# Reading a minibinder's interface with a YceI-like protein

Target, a lipid/polyisoprenoid-binding YceI-like domain-containing protein: MVMTKWFFEPGHTAAEFRARHMMVTYVRGQLKNVHGLLEVDPDEPEKARVEATVDATQVYTGQPQRDAHLRSADFFDVEHHPTWTFVGSRIHQASGIEFEVTGELMVRGVTRLVTFDVTYLGQWDTPWWEEGRDLGPRRRAGFTARTRINRHDFGVSWNDVVDRGGVVVSSMVDVTVDVEAVLEPIETAA

Starting binder, 64 residues: QKYDRPLTSLEIFRAAAPLIKKENATSEELMAVMRELRRAGITDADEARREFEKAYYAYKRANR

Predicted complex (target, then binder):
């Protein structure tokens, strides 16, 4: 049994969430630079372990006043809860490329069990440069993970008041995480 | 937390997560630092956090 280690490339790993606004259209937000570690034996993928973390202070919708509201105590309260985490506890392989990954998602200091539907997108070798050095090729793998959560389960419930200029956001939030993971080369014994 | 064995990669990652996100550490930086800490045989999460920080900044200085 050979466990391989894969680190998320934060520059290419991001989460997007979306919710209905006034029951008319979707409002979207992003959290970029998601960090993570995946440990997997490719022959036993259901035994893999995954953890991920992201800086919630980086929430971005493209509208500065909305972004400030999302960071505030009314919503995500990132001053007191700057980190969101996911700790995988069970992986079920539904097909050769589709998995259900269940784990503990912490948002706004509240932890709930959440299941992501994950599609494996493939892998390939890429060149890699850091600070002007050619570090040689690295194996990369891509994944897309999707889930739907109720934001009230995490204490994010400010949307109970309707006014002429307020944002009315649905309880159910669609979440997509696009992951690019980089294989740690197996170290040759000394 | 303290163990009777070296921490796993996931245990080290968990202990170092605040610094990892604060510095927006790249996958290559993490690979290099995590490998050094695994070799050191660290058995305590608070030590892992401190040793990760030390190794991370040493790596950054060496690779400017």
């Amino acid at each position: 049994m050979v466990m391989t280690k894969w680190f998320f490339e934060p520059g290419h790993t991001a989460a997007e969430f979306r919710a209905r606004h006034m029951m008319v259209t979707y409002v979207r937000g992003q959290l970029k630079n998601v960090h993570g570690l995946l440990e997997v034996d490719p022959d036993e993928p259901e035994k893999a372990r995954v953890e991920a973390t992201v800086d919630a202070t980086q929430v971005y919708t493209g509208q500065p006043q909305r972004d400030a509201h999302l960071r505030s105590a009314d919503f995500f309260d990132v001053e007191h809860h700057p980190t969101w985490t996911f700790v995988g506890s069970r992986i079920h392989q539904a097909s050769g490329i589709e998995f259900e990954v269940t784990g503990e998602l912490m948002v706004r200091g509240v932890t709930r069990l959440v299941t992501f539907d994950v599609t494996y997108l493939g892998q390939w070798d890429t060149p890699w440069w850091e600070e002007g050095r050619d570090l040689g090729p690295r194996r990369r793998a891509g994944f897309t993970a999707r889930t739907r959560i109720n934001r009230h389960d995490f204490g994010v419930s400010w949307n109970d008041v309707v006014d002429r200029g307020g944002v009315v956001v649905s309880s159910m939030v669609d979440v997509t995480v696009d992951v690019e993971a980089v294989l740690e080369p197996i170290e040759t014994a000394a | 937390q303290k163990y009777d064995r070296p921490l796993t990669s996931l245990e080290i990652f968990r202990a170092a997560a605040p610094l990892i996100k604060k510095e927006n550490a790249t996958s290559e930086e993490l690979m290099a630092v995590m490998r050094e800490l695994r070799r050191a045989g660290i058995t305590d999460a608070d030590e892992a956090r401190r040793e990760f920080e030390k190794a991370y900044y040493a790596y950054k200085r060496a690779n400017r």

The site lies mostly on the target's β-strands. Binder helix 1 crosses target His35, Leu37 and Glu51, and the loop after it passes target Asn33 and His35. Helix 2 covers target Phe7 and reaches a charged rim that includes Lys5, Glu184 and Glu187.

Every structure here is computed, and every binding outcome is a prediction drawn from those structures rather than a measurement. Each step is compared with the incumbent, the best design so far.

## Step 1: L30H

L30H: keep or toss, binding-wise?

Prediction: Toss; modelled binding worsens sharply.

Binder Leu30, on helix 2, rests against target Phe7. With histidine there, the binder cannot be placed reliably, so there are no new contacts to read. A polar ring is probably a poor replacement for leucine in this nonpolar contact.

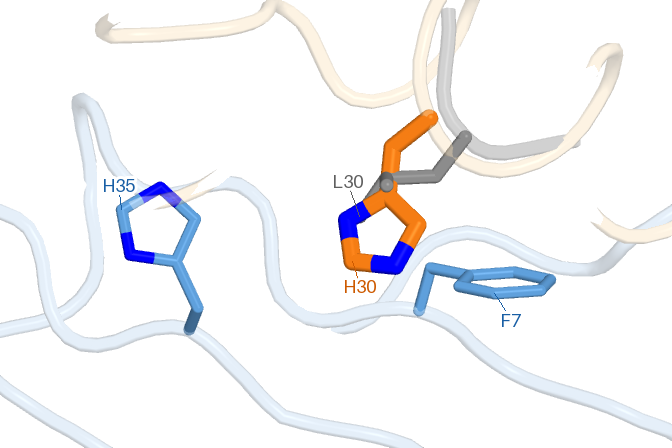
L30H near target Phe7 and His35, overlaid on the earlier pose, with the old side chain gray, the new one orange and target residues blue. Here and below, any dashes link polar atoms that lie close in one sampled model; the text counts only contacts that most of the models share.

## Step 2: R64Q

After R64Q, is the binder expected to bind more or less avidly?

Prediction: More avidly, it seems.

At the binder's C-terminus, neither arginine nor glutamine makes a steady target contact in this comparison, so the contacts do not explain the gain. The variant becomes the incumbent.

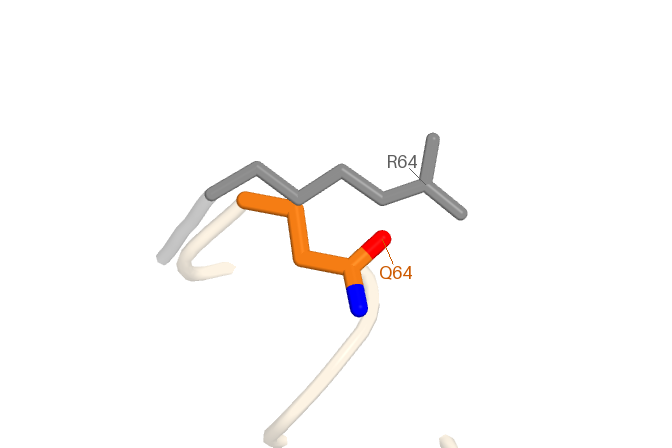
R64Q, with no target residue near enough to draw.

## Step 3: K21V and A40Q

Say we engineer K21V and A40Q into the binder. Gain, loss, or no real change in predicted binding?

Prediction: Gain.

On helix 1, binder Lys21 touches target Asp55 and hydrogen-bonds to Thr83. Valine gives up that bond but touches both residues and adds target Thr53 and Val54, suggesting that a compact side chain fits this strand surface. Binder position 40 has no steady contact either way, and binder Ser27 loses target Val182. Neither substitution is tested alone, so the credit belongs to the pair, and both carry forward.

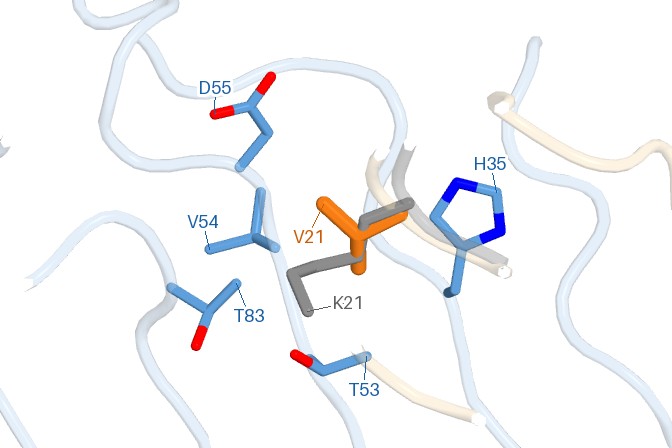
K21V beside target Thr53, Val54, Asp55 and Thr83.

## Step 4: L10H

Should L10H be considered a gain-of-binding variant?

Prediction: No, the computed effect is neutral.

Binder Leu10, on helix 1, spans target Leu37, Glu39, Arg49 and Glu51. Histidine keeps these, adds Val50, and hydrogen-bonds to both glutamates and the Arg49 backbone. Those bonds may only repay the cost of taking polar groups out of water. Leu10 stays.

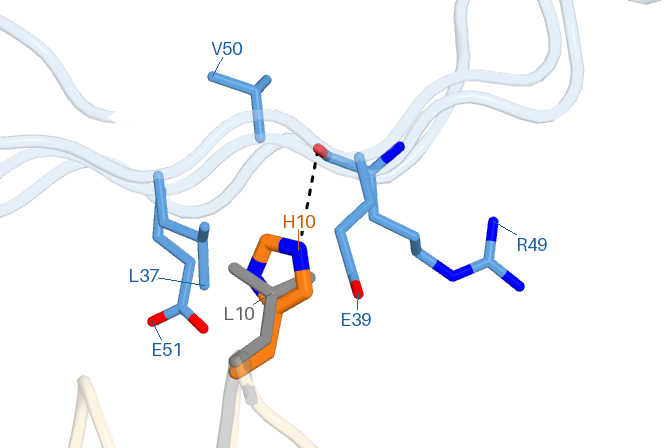
L10H among target Leu37, Glu39, Arg49, Val50 and Glu51.

## Step 5: A25S and R35G

Is the variant with A25S and R35G predicted to bind more tightly than the incumbent?

Prediction: No, about as tightly.

Binder loop residue 25 bonds to target His35 through its backbone, which serine preserves. On helix 2, glycine removes Arg35's salt bridges to target Glu184 and Glu187 and its hydrogen bond to the Pro185 backbone. These rim interactions appear dispensable. The incumbent stands.

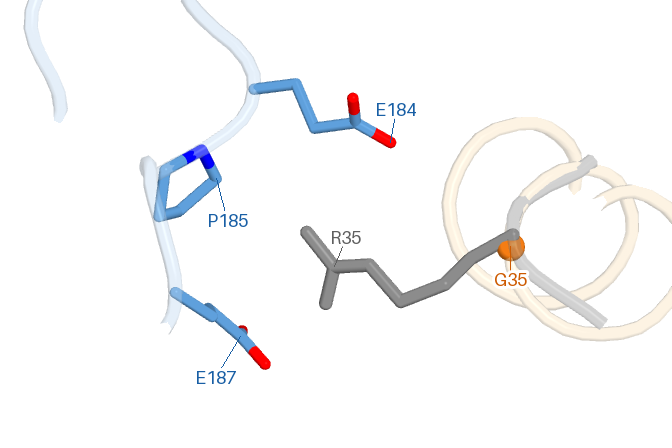
R35G near target Glu184, Pro185 and Glu187.

## Step 6: M34I

Does M34I reduce the binder's modelled affinity?

Prediction: No, affinity seems steady.

Methionine and isoleucine both reach target Phe7 from helix 2, so either hydrophobic shape seems to serve. The binder retains Met34.

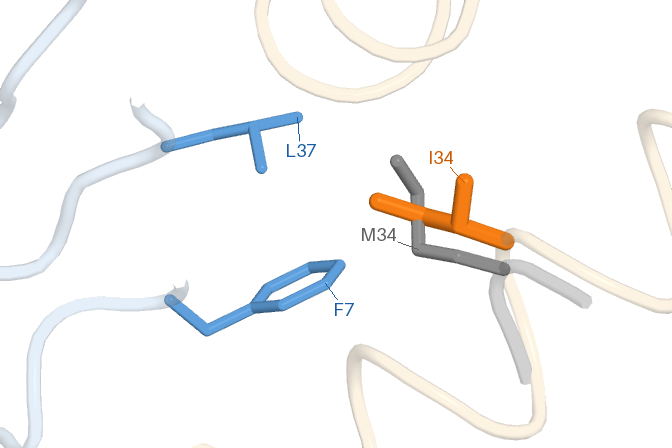
M34I beside target Phe7 and Leu37.

## Step 7: I20S

I20S: keep or toss, as far as binding goes?

Prediction: Toss; computed binding is far worse.

Binder Ile20, on helix 1, lies against target His35, while serine finds no lasting contact. The pose shifts, and binder Phe13, Val21 and Asn24 lose target Thr53, Val54 and Asn33, respectively. Isoleucine's nonpolar bulk probably seats this whole stretch, and it stays.

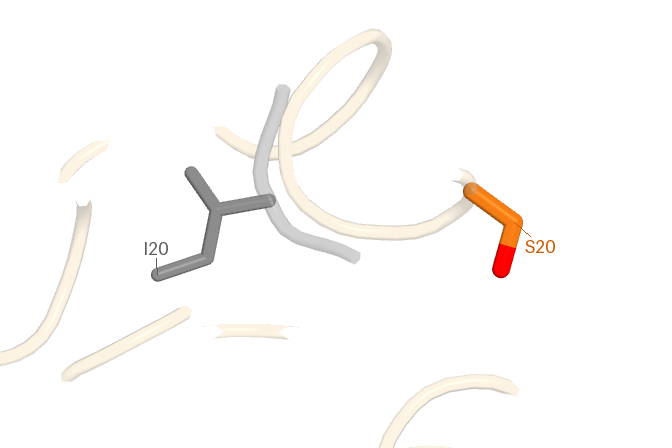
I20S, with the old binder overlaid on the new pose and no target residue near enough to draw.

## Step 8: R35Q

After R35Q, should we expect more or less avid binding?

Prediction: Apparently neither; binding looks unchanged.

Glutamine only grazes target Glu184 and Glu187, where binder Arg35 forms salt bridges. This single substitution supports the reading of step 5, perhaps because water competes well for these charges. The incumbent is unchanged.

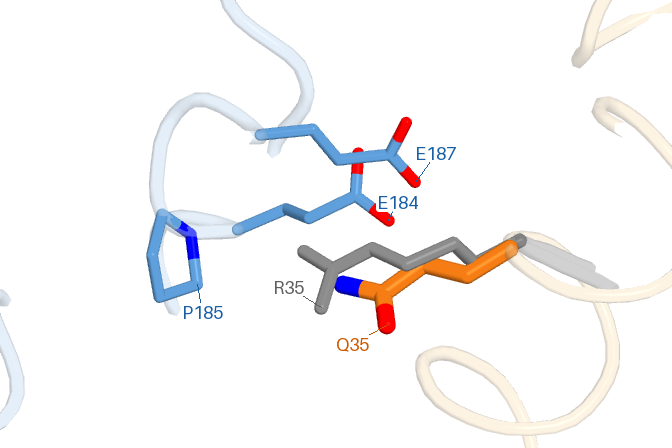
R35Q near target Glu184, Pro185 and Glu187.

## Step 9: S9E and R14L

Say we put S9E and R14L into helix 1. Gain, loss, or no real change in computed binding?

Prediction: No real change.

Binder Ser9 touches target Lys5; glutamate adds a salt bridge there but sits near the like charge of target Glu39. Binder Leu14 trades arginine's bridge to target Glu51 for packing against Thr85 and Val87. Gains and losses may cancel, or all may be small. Neither substitution is kept.

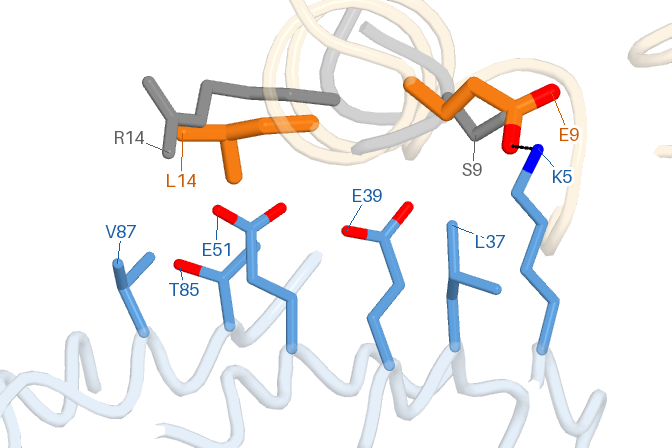
S9E and R14L with target Lys5, Glu39, Glu51, Thr85 and Val87.

## Step 10: N24S

Does N24S count as a gain-of-binding variant?

Prediction: No, modelled binding is about the same.

Binder Asn24, in the loop, touches target Asn33 and hydrogen-bonds to His35. The shorter serine scarcely reaches either, suggesting that these contacts contribute little. Asn24 remains.

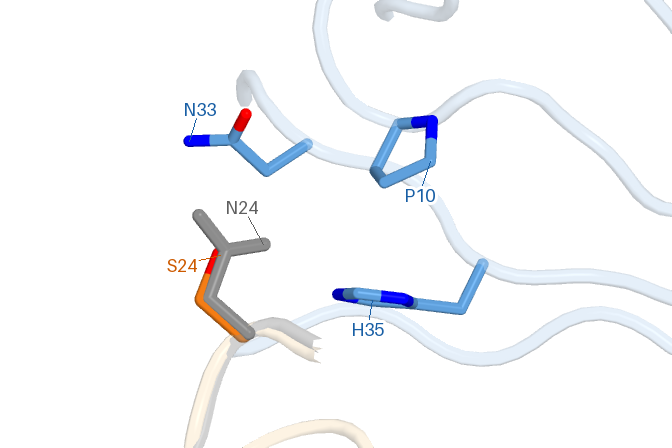
N24S near target Pro10, Asn33 and His35.

## Step 11: S27A

Is the S27A variant expected to bind more tightly than the incumbent?

Prediction: Yes, more tightly.

Early in helix 2, binder Ser27 hydrogen-bonds to target Glu9. Alanine loses the bond, still touches Glu9 and picks up target Val182. A small nonpolar group may suit that spot, and alanine's preference for helices may help. Binder Glu28 loses target Trp128, and binder Arg35 its bond to target Pro185, yet S27A joins the incumbent.

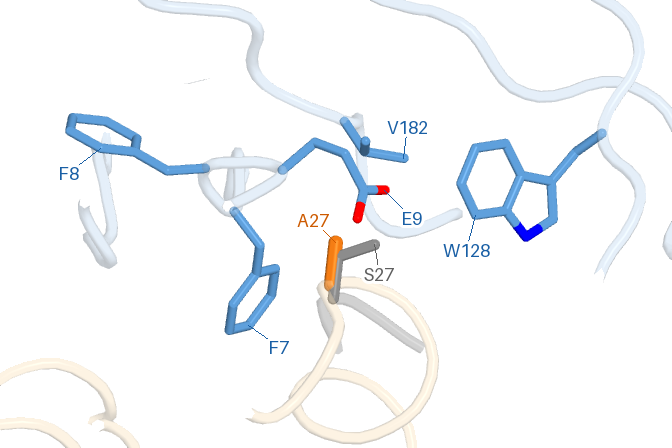
S27A among target Phe7, Glu9, Trp128 and Val182.

## Step 12: R38E

Does R38E lower the predicted affinity?

Prediction: No, it seems to hold steady.

Binder Arg38, on helix 2, pairs with target Glu184 while lying near positive Lys5. Glutamate reverses this, pairing with Lys5 while lying near Glu184. Each charge meets both attraction and repulsion, which could explain the tie. Arg38 stays.

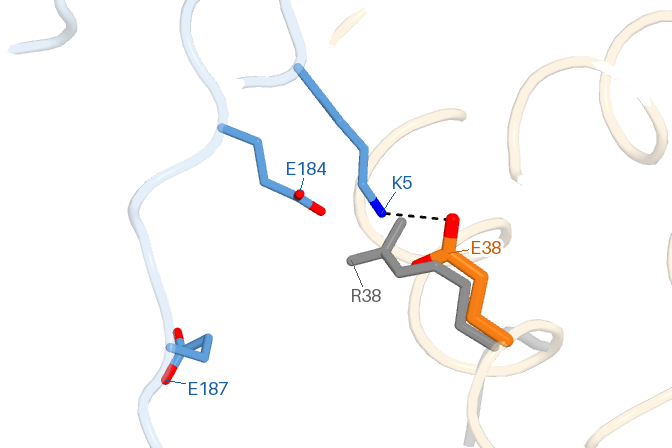
R38E with target Lys5, Glu184 and Glu187.

## Step 13: E29I

E29I: keep or toss, binding-wise?

Prediction: Either. Modelled binding is unaffected.

Binder Glu29, on helix 2, sits near the like charge of target Glu130. Isoleucine removes that charge but hardly meets the target, so the repulsion is probably mild. The incumbent keeps Glu29.

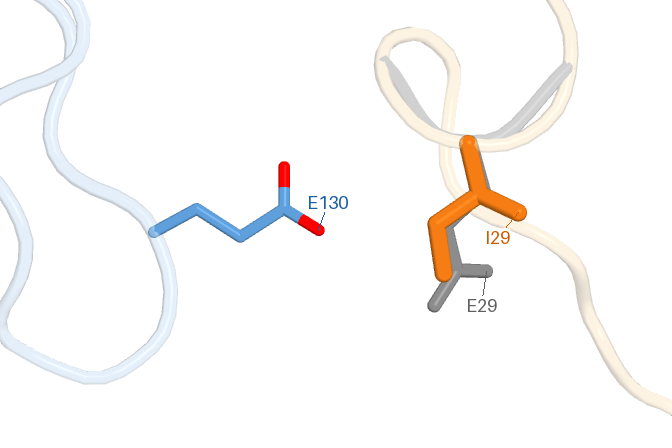
E29I near target Glu130.

## Step 14: L10K and N63L

After L10K and N63L, is computed binding more or less avid?

Prediction: Less avid, it seems.

Binder Lys10 retains only target Glu51, losing leucine's contacts with Leu37, Glu39 and Arg49. Binder position 63, on helix 3, merely brushes target Arg133 in both forms. Lost packing at position 10 is the likelier cause, though the pair cannot settle it. Both substitutions are dropped.

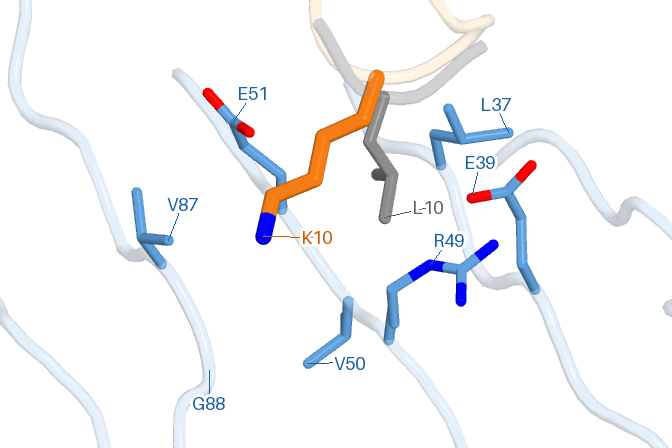
L10K with target Leu37, Glu39, Arg49 and Glu51.

## Step 15: A17N and L30Y

Suppose we introduce A17N and L30Y. Gain, loss, or no real change in modelled binding?

Prediction: Loss, and a large one.

In the incumbent, Ala17 on helix 1 meets target Thr53, and Leu30 meets target Phe7. The variant has no dependable placement and is set aside. Both replacements are larger and more polar, and may not fit. Step 1 casts suspicion on position 30, but Asn17 could also contribute.

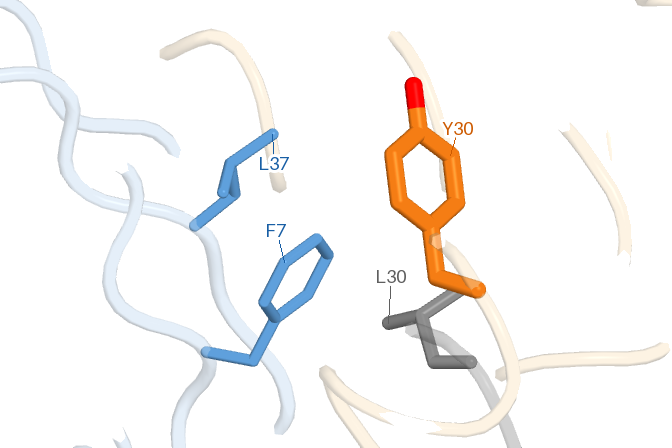
L30Y near target Phe7 and Leu37, overlaid on the earlier pose.

## Step 16: A25L and R38G

Should A25L with R38G be considered a gain-of-binding variant?

Prediction: No, the expected effect is neutral.

Binder Leu25 keeps the backbone bond to target His35, as alanine and serine do. Glycine at binder position 38 removes both the bridge to target Glu184 and the like-charge contact with Lys5, possibly an even trade. Neither substitution carries forward.

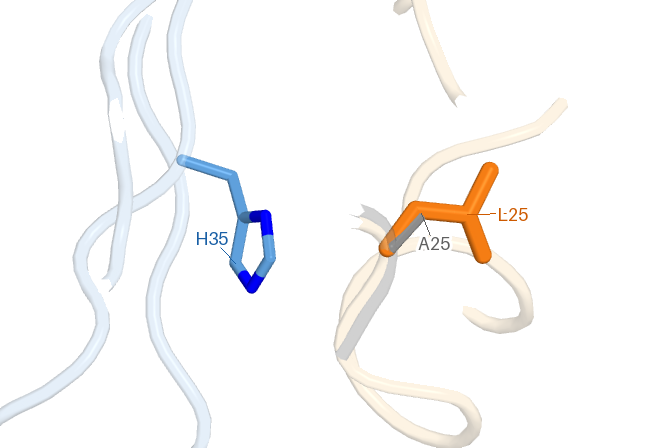
A25L beside target His35.

## Step 17: R35K and Q64R

Is the variant with R35K and Q64R modelled as binding more tightly than the incumbent?

Prediction: No, about as tightly.

Binder Lys35 only skims target Glu184 and Glu187, losing arginine's bridge to the latter. Gln64 hydrogen-bonds to target Glu131 in the present incumbent, whereas arginine has no steady partner. Reversing step 2 thus shows no clear cost in this combination, which the contacts do not explain. The incumbent stands.

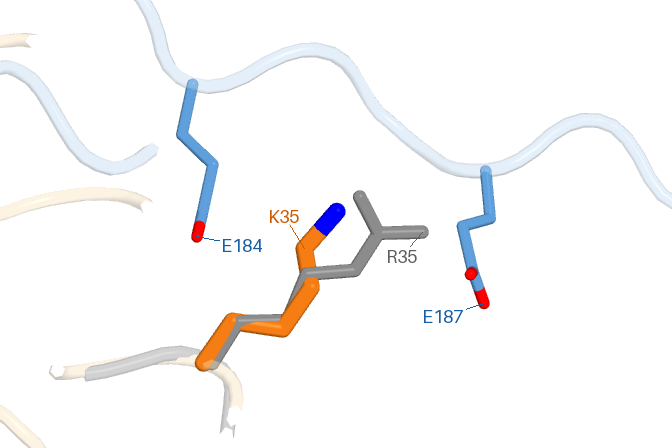
R35K near target Glu184 and Glu187.

## Step 18: L10V

Does L10V reduce the binder's predicted affinity?

Prediction: Yes, affinity seems to decrease.

Binder Val10 keeps target Leu37, Glu39 and Arg49 but falls short of Glu51. Leucine and histidine span the whole patch, while valine and lysine each cover only part, so coverage appears to matter. Leu10 stays.

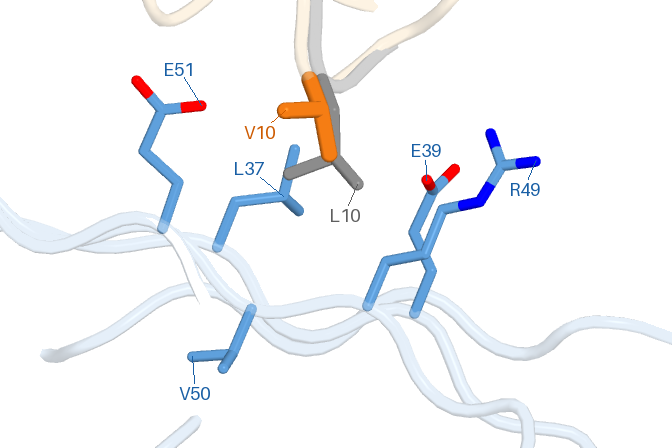
L10V with target Leu37, Glu39, Arg49 and Glu51.

## What the target wants

The best design carries K21V, S27A, A40Q and R64Q, and its predicted binding ranks far above the start's.

Final sequence: QKYDRPLTSLEIFRAAAPLIVKENATAEELMAVMRELRRQGITDADEARREFEKAYYAYKRANQ

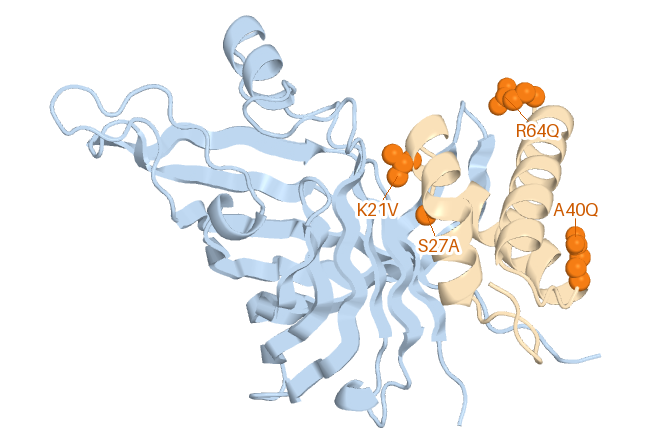
The final complex, with the target pale blue, the binder pale orange and side chains that differ from the start as orange spheres.

The predictions favor well-fitted, largely nonpolar packing against the strands. The clearest cases are binder Ile20 on target His35 and binder Leu30 on target Phe7, with methionine or isoleucine nearby at binder position 34. Binder position 10 does best with leucine or histidine, reaching from target Leu37 to Glu51. Alanine is favored over serine at binder position 27, and Val21 is favored in company with Gln40. Gln64 helps in one comparison, for unclear reasons.

Binder positions 9, 14, 24, 25, 29, 35 and 38 tolerate the substitutions tried, and rearranging rim charges brings no predicted gain. The predictions argue against serine at binder position 20, polar rings at 30, and side chains at 10 that leave part of that patch uncovered.